Interviewer: What surface does this minibinder cover on its target, a DUF1687-domain-containing protein from Dacrymycetaceae?

The target sequence: MAFAFFRRRPNISIFHSPSVPASNEALQLLQKAVSEPYPPGKLPLDFDLEVIDSQPPTPDQISTIQNYLGSNASFGASPSFSADTNSPAAIHKAAIDSLDSVKWPIVVNWDDGQASIGSVQGVKDMLKTLSDKRGGGSKNGSS

The starting binder: SEEIRNMMNTPHVGKFKVNQMADAAEAKLMDPGIGDREREAYMEMYAELERMHKALTARLAILKRIQAAQ

A model of the two together, with the target as the first chain:
Amino acid sequence: MAFAFFRRRPNISIFHSPSVPASNEALQLLQKAVSEPYPPGKLPLDFDLEVIDSQPPTPDQISTIQNYLGSNASFGASPSFSADTNSPAAIHKAAIDSLDSVKWPIVVNWDDGQASIGSVQGVKDMLKTLSDKRGGGSKNGSS
Amino acid sequence: SEEIRNMMNTPHVGKFKVNQMADAAEAKLMDPGIGDREREAYMEMYAELERMHKALTARLAILKRIQAAQ
């Protein structure tokens, strides 16, 4: 080929709370996936991981996550987090005013339009998607 | 060009759209059945997508530094 496909390294952010066991489990999964064979017997995944400790997404990031998830974007249980009645700025303020009310962790693959809110399984699914995309590149790994 | 300016205003969504288009172009460029004219058109589009991807990545890095400074 006279050209090569340019490398697209996804940016994944975790909005992390160390006091939430699910958030610790999600962080561990992401850190292992980028540093250790994933799944076992394969190469580590190729993504950039950003850890944001005890801070909610910004209003622009909330808007982006809502675009990715649609009606599934719920950052907390209270009415203050409802996208039907609150702007991204209002949701951000509600999260800042009560960090404990946020559904930690919030994990976002900005490049592939995937997000997981309060779900370790959502993170596993996201990692499986990345692993399956790499599978198309296995012939490059065999050279 | 107006679409490019909109992507720079929402760079995460813009980067996602660029990645979707790049995946589609890669599939076409890997298809041995496309003709030379169609292949050349997708190669040109792919080069543009690469330039857009670099610009959006740079903009996100700038925005991240601004957030970290405040």
């Amino acid at each position: 080929m006279a050209f090569a496909f340019f490398r697209r390294r996804p940016n994944i952010s975790i909005f992390h709370s160390p006091s939430v066991p699910a958030s610790n489990e999600a962080l561990q999964l992401l850190q292992k996936a980028v540093s250790e064979p994933y799944p076992p017997g394969k190469l580590p995944l190729d993504f950039d991981l950003e850890v944001i400790d005890s801070q909610p997404p910004t209003p622009d990031q909330i808007s982006t996550i809502q675009n990715y998830l649609g009606s599934n974007a719920s950052f907390g249980a209270s009415p203050s987090f409802s996208a039907d009645t609150n702007s991204p700025a209002a949701i951000h303020k509600a999260a800042i005013d009560s960090l404990d009310s946020v559904k930690w962790p919030i994990v976002v693959n900005w490049d592939d339009g995937q997000a997981s809110i309060g779900s370790v399984q959502g993170v596993k699914d996201m990692l499986k998607t990345l692993s399956d995309k790499r599978g198309g590149g296995s012939k490059n790994g065999s050279s | 060009s107006e679409e490019i300016r909109n992507m720079m205003n929402t760079p995460h969504v813009g980067k996602f759209k660029v990645n979707q288009m790049a995946d589609a172009a890669e599939a076409k460029l890997m298809d041995p059945g496309i003709g030379d004219r169609e292949r050349e058109a997708y190669m040109e589009m792919y080069a543009e997508l690469e330039r857009m991807h670099k610009a959006l990545t740079a903009r996100l890095a700038i925005l991240k530094r601004i957030q970290a400074a405040q």

Designer: The surface in question runs from the target's N-terminal loop, rich in phenylalanine and arginine, across neighbouring strands and helices. Every structure and outcome here comes from prediction rather than measurement.

Interviewer: The first candidate gives the binder isoleucine in place of Phe16, on helix 1, and arginine in place of Lys64, on helix 2. What happens?

Designer: The starting binder has no reliable placement, so neither old residue has assignable contacts. The candidate scores about level and is also unplaced. The start remains the parent sequence, the best so far, on which mutations are made.

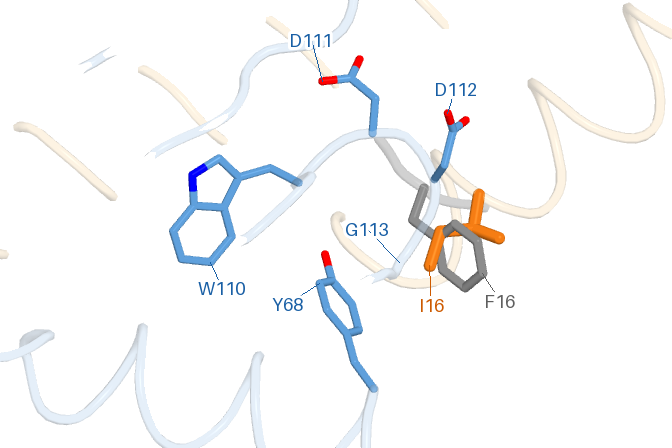
Isoleucine (orange) in place of Phe16 (gray), with target residues including Tyr68, Trp110 and Asp111 in blue. Throughout, dashed lines are the polar contacts of just the one model drawn; a bond that most other predictions lack is treated as absent in the text.

Interviewer: And glutamate in place of Met43 with isoleucine in place of Leu49, both on helix 2?

Designer: Again the old contacts are unknown. This pair is expected to enhance affinity and enters the parent sequence. The binder now docks, with Glu43 against target Phe3 and Ile49 against target Phe6. Covering those aromatic rings may help, though neither mutation can be credited alone.

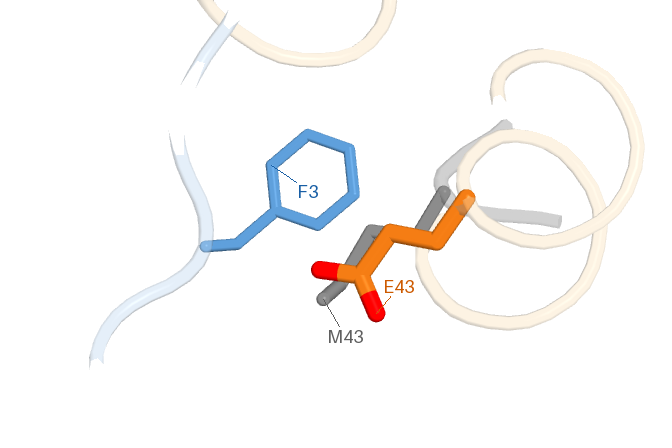
Glutamate in place of Met43, with target Phe3.

Interviewer: What about glutamate in place of Gln67?

Designer: Gln67, near the end of helix 2, only grazes target Thr58. The candidate scores far above the parent sequence and replaces it. Glu67 lies near target Glu50, a like charge, which doesn't explain the gain. The binder shifts, however: its Glu2 hydrogen-bonds to target His92, and its Arg5 meets target Ile52 and Gln55. Those contacts may supply the benefit.

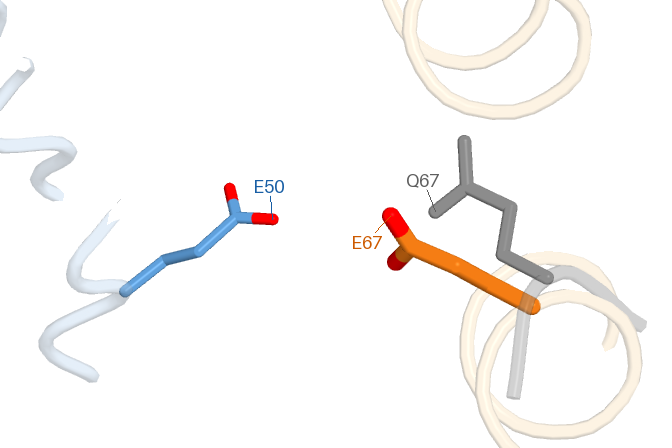
Glutamate in place of Gln67 near target Glu50, with the old binder laid onto the new pose.

Interviewer: Isoleucine in place of Ala22?

Designer: Ala22, on helix 1, rests against target Phe6. The modelled interface deteriorates sharply. Isoleucine reaches target Phe6 and Arg8, but binder Ile49 loses Phe6, and binder Asn6 and Asn9 lose contacts with target Asp60 and Gln61. The extra bulk probably disturbs how the helix sits.

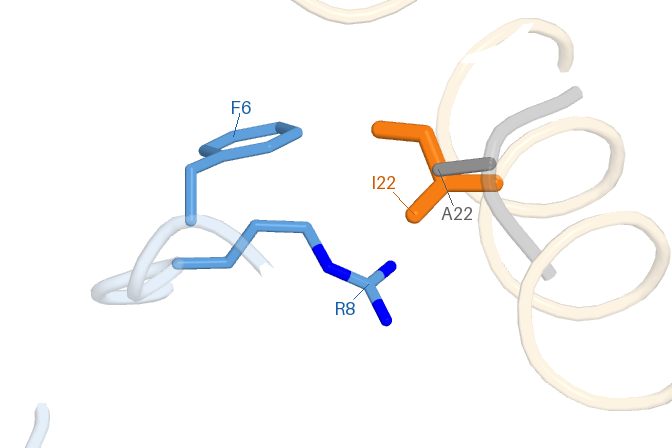
Isoleucine in place of Ala22, with target Phe6 and Arg8.

Interviewer: How does glutamine in place of Arg5 fare?

Designer: Arg5, early in helix 1, lies against target Ile52 and Thr58 and hydrogen-bonds to Gln55 and Gln61. The mutation is expected to reduce affinity greatly. Glutamine holds no lasting contact, and binder Glu2 and Asn6 lose hydrogen bonds too. It seems too short to stand in for arginine.

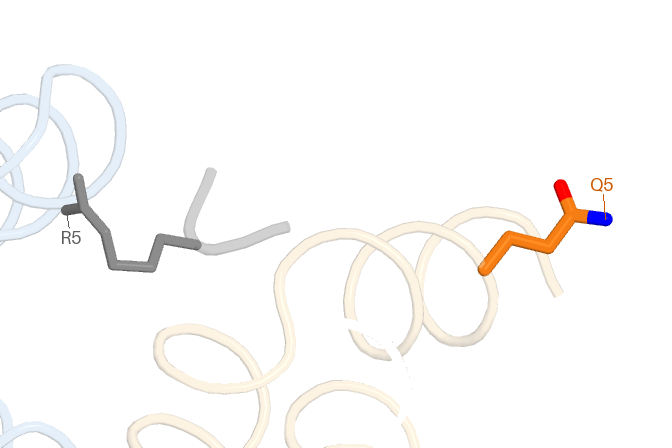
Glutamine in place of Arg5, with the old binder laid onto the new pose and no target residue near enough to draw.

Interviewer: Histidine in place of Phe16?

Designer: Phe16 now covers target Tyr68, Asp111, Asp112 and Gly113. Predicted affinity hardly moves, so phenylalanine stays. Histidine keeps all but Tyr68, while contacts elsewhere come and go. A smaller, polar ring apparently suffices beside this acidic patch.

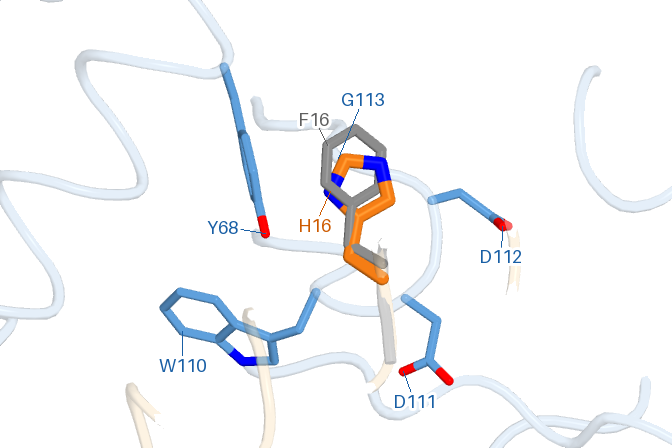
Histidine in place of Phe16, with target Tyr68 and Trp110 through Gly113.

Interviewer: And glutamine in place of Met52?

Designer: Met52, on helix 2, has no persistent partner on the target. The modelled interface improves, and the mutation joins the parent sequence. Glutamine has no such partner either. Binder His12 gains contact with target Asn11, while binder Arg5 loses its bond to target Gln61. The effect is presumably indirect, and the contacts don't clearly explain it.

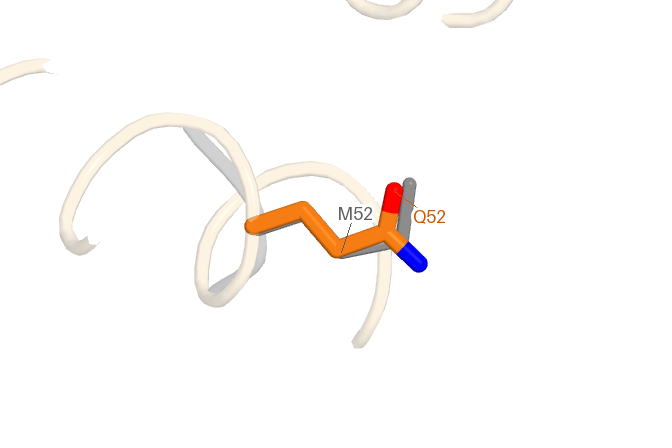
Glutamine in place of Met52, with no target residue near enough to draw.

Interviewer: What about arginine in place of the binder's Glu50, with alanine in place of Lys64?

Designer: From helix 2, Glu50 touches target Phe6, and Lys64 hydrogen-bonds to target Asn11. The candidate scores far below the parent sequence and cannot be placed reliably. Alanine cannot make that bond, and arginine brings positive charge toward an arginine-rich loop. Either could be responsible.

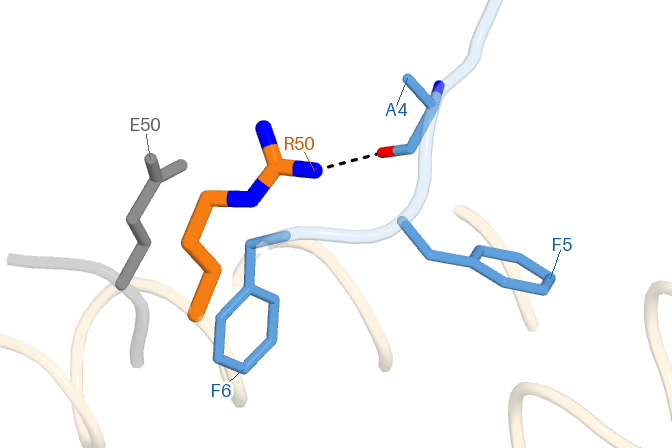
Arginine in place of binder Glu50, with target Ala4, Phe5 and Phe6.

Interviewer: Alanine in place of Glu43, with threonine in place of the binder's Glu50?

Designer: These glutamates touch target Phe3 and Phe6, respectively. The result is about even, and the parent sequence stands. Threonine still meets Phe6, but alanine loses Phe3, and binder Tyr46 and His53 also shed contacts. Neither glutamate appears essential.

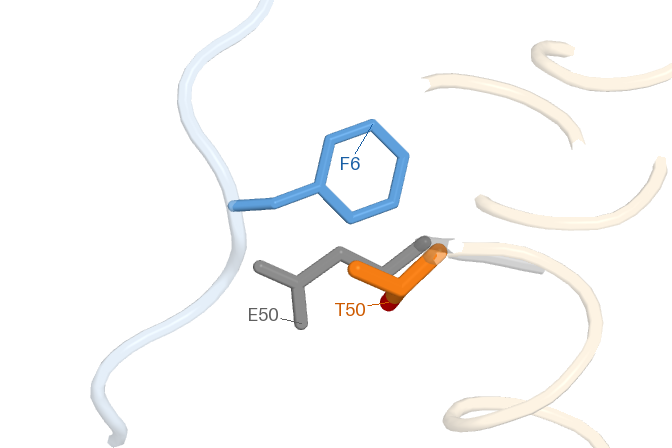
Threonine in place of binder Glu50, with target Phe6.

Interviewer: Lysine in place of Arg5, together with glutamine in place of Asn19?

Designer: Arg5 holds target Ile52, Gln55 and Thr58. Asn19, on helix 1, hydrogen-bonds through its own backbone to target Arg8, and also bonds to the backbone of target Asp111. The pair is expected to reduce affinity steeply, and no dependable docking emerges. Both mutations preserve general chemistry, so geometry may matter, but their effects can't be separated.

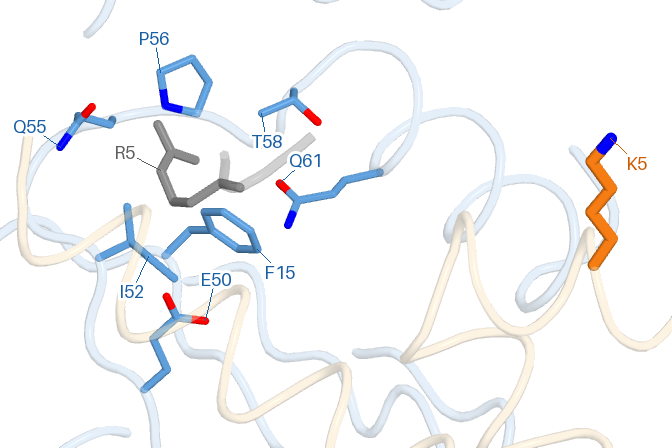
Lysine in place of Arg5, laid onto the earlier pose, with target residues including Ile52, Gln55 and Thr58.

Interviewer: What does aspartate in place of Asn19 do?

Designer: Asn19 links target Arg8 and Asp111. This candidate scores far below the parent sequence, with no trustworthy placement. Aspartate has nearly the same shape, but its side chain cannot donate a hydrogen bond, and target Asp111 and Asp112 may repel it.

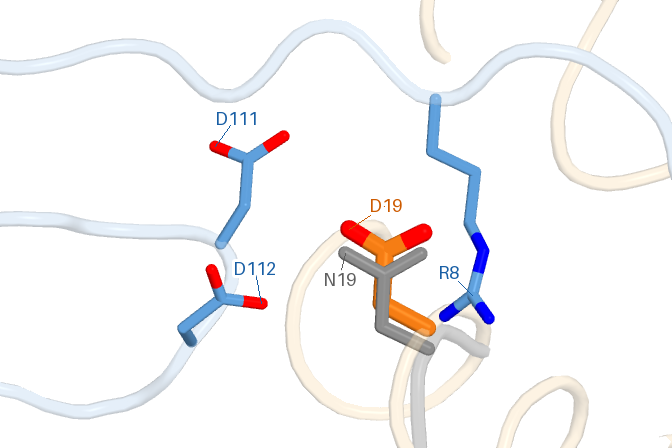
Aspartate in place of Asn19, laid onto the earlier pose, with target Arg8, Asp111 and Asp112.

Interviewer: Tyrosine in place of Asn19, plus tryptophan in place of Glu26?

Designer: Asn19 makes the same links, while Glu26, further along helix 1, touches target Phe5 and forms a salt bridge with target Arg8. The modelled interface deteriorates severely, leaving the binder's position uncertain. Large rings probably fit these polar sites poorly, though either mutation might account for the loss.

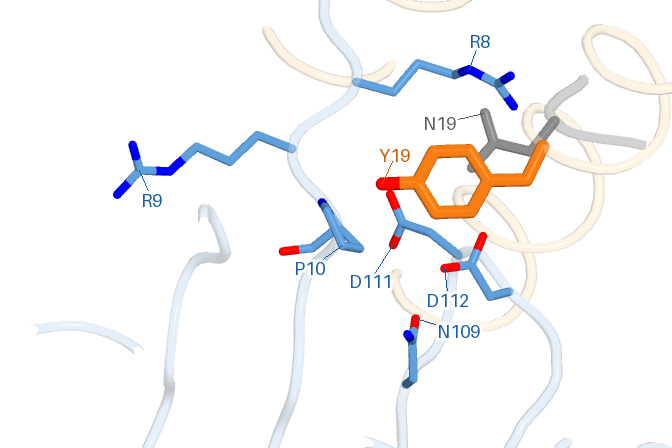
Tyrosine in place of Asn19, laid onto the earlier pose, with target residues including Arg8, Asp111 and Asp112.

Interviewer: And leucine in place of Asn19?

Designer: Here a similarly sized hydrocarbon replaces the amide between target Arg8 and Asp111. It is expected to reduce affinity greatly. Leucine touches both, plus target Phe6, but the hydrogen bonds vanish, and binder Glu2 and Arg5 lose contacts. Taken together, the variants suggest this position needs asparagine's short, neutral amide.

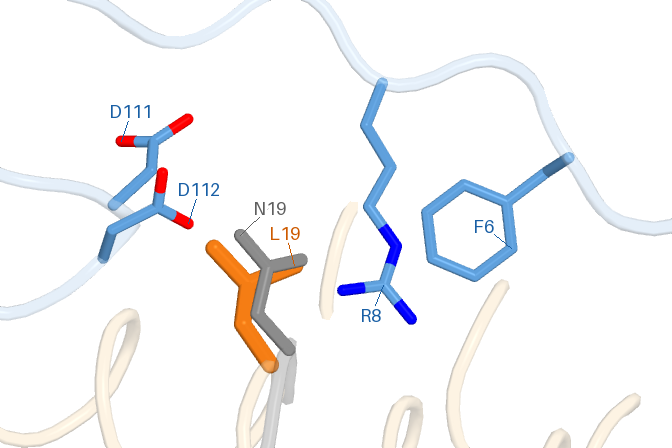
Leucine in place of Asn19, with target Phe6, Arg8, Asp111 and Asp112.

Interviewer: Tyrosine in place of His12?

Designer: His12, on helix 1, sits against target Asn11 and Trp110. The candidate scores far below the parent sequence. Tyrosine keeps only Trp110, binder Glu2 loses target Thr58 and His92, and binder Arg5 loses target Ile52. The larger ring may dislodge the start of the helix.

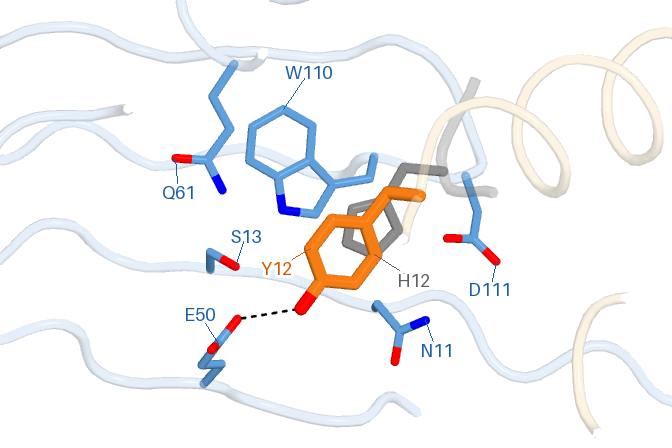
Tyrosine in place of His12, with target residues including Asn11, Glu50 and Trp110.

Interviewer: How about lysine in place of Asn6 and leucine in place of Ala22?

Designer: On helix 1, Asn6 hydrogen-bonds to target Thr58 and Asp60, while Ala22 now just brushes target Phe6 and Arg8. The modelled interface deteriorates badly. Lysine merely touches Thr58, and leucine meets Arg8. Lost hydrogen bonds and added bulk are both plausible causes.

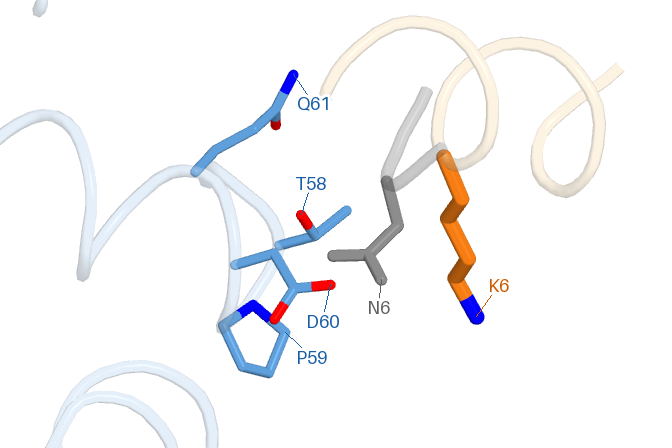
Lysine in place of Asn6, with target Thr58 through Gln61.

Interviewer: Arginine in place of His12, with methionine in place of Glu43?

Designer: His12 contacts target Asn11 and Trp110, and Glu43 contacts target Phe3. Together the mutations are expected to reduce affinity sharply. Methionine retains Phe3, and arginine keeps Trp110 while adding a salt bridge to target Glu50. Yet binder Glu2 and Arg5 lose contacts as they do with tyrosine, which hints at crowding at position 12 without isolating it.

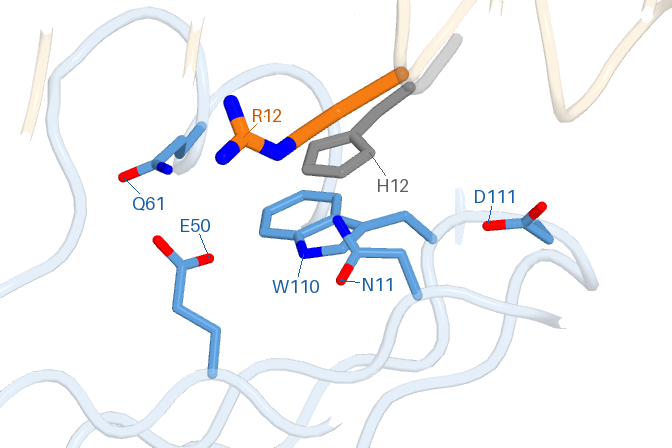
Arginine in place of His12, with target residues including Asn11, Glu50 and Trp110.

Interviewer: Asparagine in place of Asp23?

Designer: Asp23, on helix 1, forms a salt bridge with target Arg8. Predicted affinity is essentially unchanged, and the parent sequence stays. Asparagine hydrogen-bonds to the same arginine, so a neutral partner seems adequate, perhaps because binder Glu26 supplies a charge nearby.

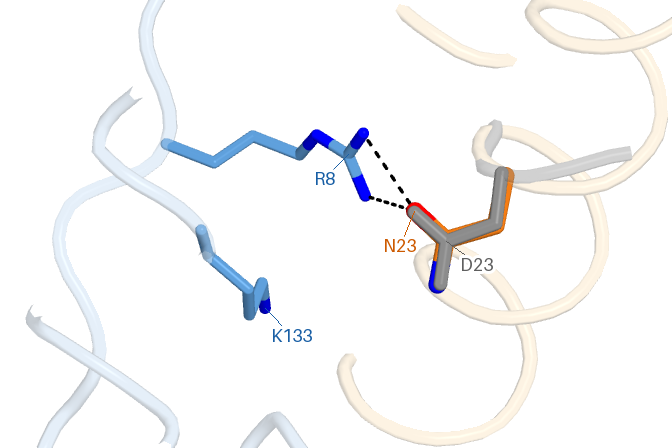
Asparagine in place of Asp23, with target Arg8 and Lys133.

Interviewer: Which design is best overall?

Designer: The one with glutamate in place of Met43, isoleucine in place of Leu49, glutamine in place of Met52 and glutamate in place of Gln67. It scores far above the start, and its interface is predicted with confidence.

Its sequence: SEEIRNMMNTPHVGKFKVNQMADAAEAKLMDPGIGDREREAYEEMYAEIERQHKALTARLAILKRIEAAQ

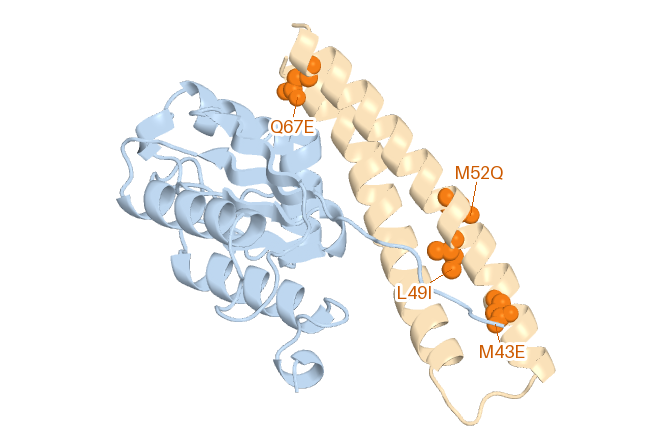
The whole final complex, with the target pale blue, the binder pale orange and the side chains that differ from the start as orange spheres.

Interviewer: So what does this target want from a binder?

Designer: The predictions favor closely fitted polar side chains along helix 1: a long arginine at 5 reaching target Ile52 and Gln55, a compact histidine at 12 against target Asn11 and Trp110, and asparagine at 19 bonding to the backbone of target Asp111. Binder Glu2, Asn6 and Asn9 add hydrogen bonds, and position 22 seems best kept small.

At the target's loop, they favor covering the phenylalanines with binder Leu29, Met30, Tyr46 and Ile49, and offering target Arg8 acidic or polar partners at 23 and 26. Binder positions 16, 23, 43 and 50 tolerate some change. The predictions argue against shortening Arg5, replacing Asn19, or adding bulk at 12 or 22, where a new local contact can come with losses further along the helix.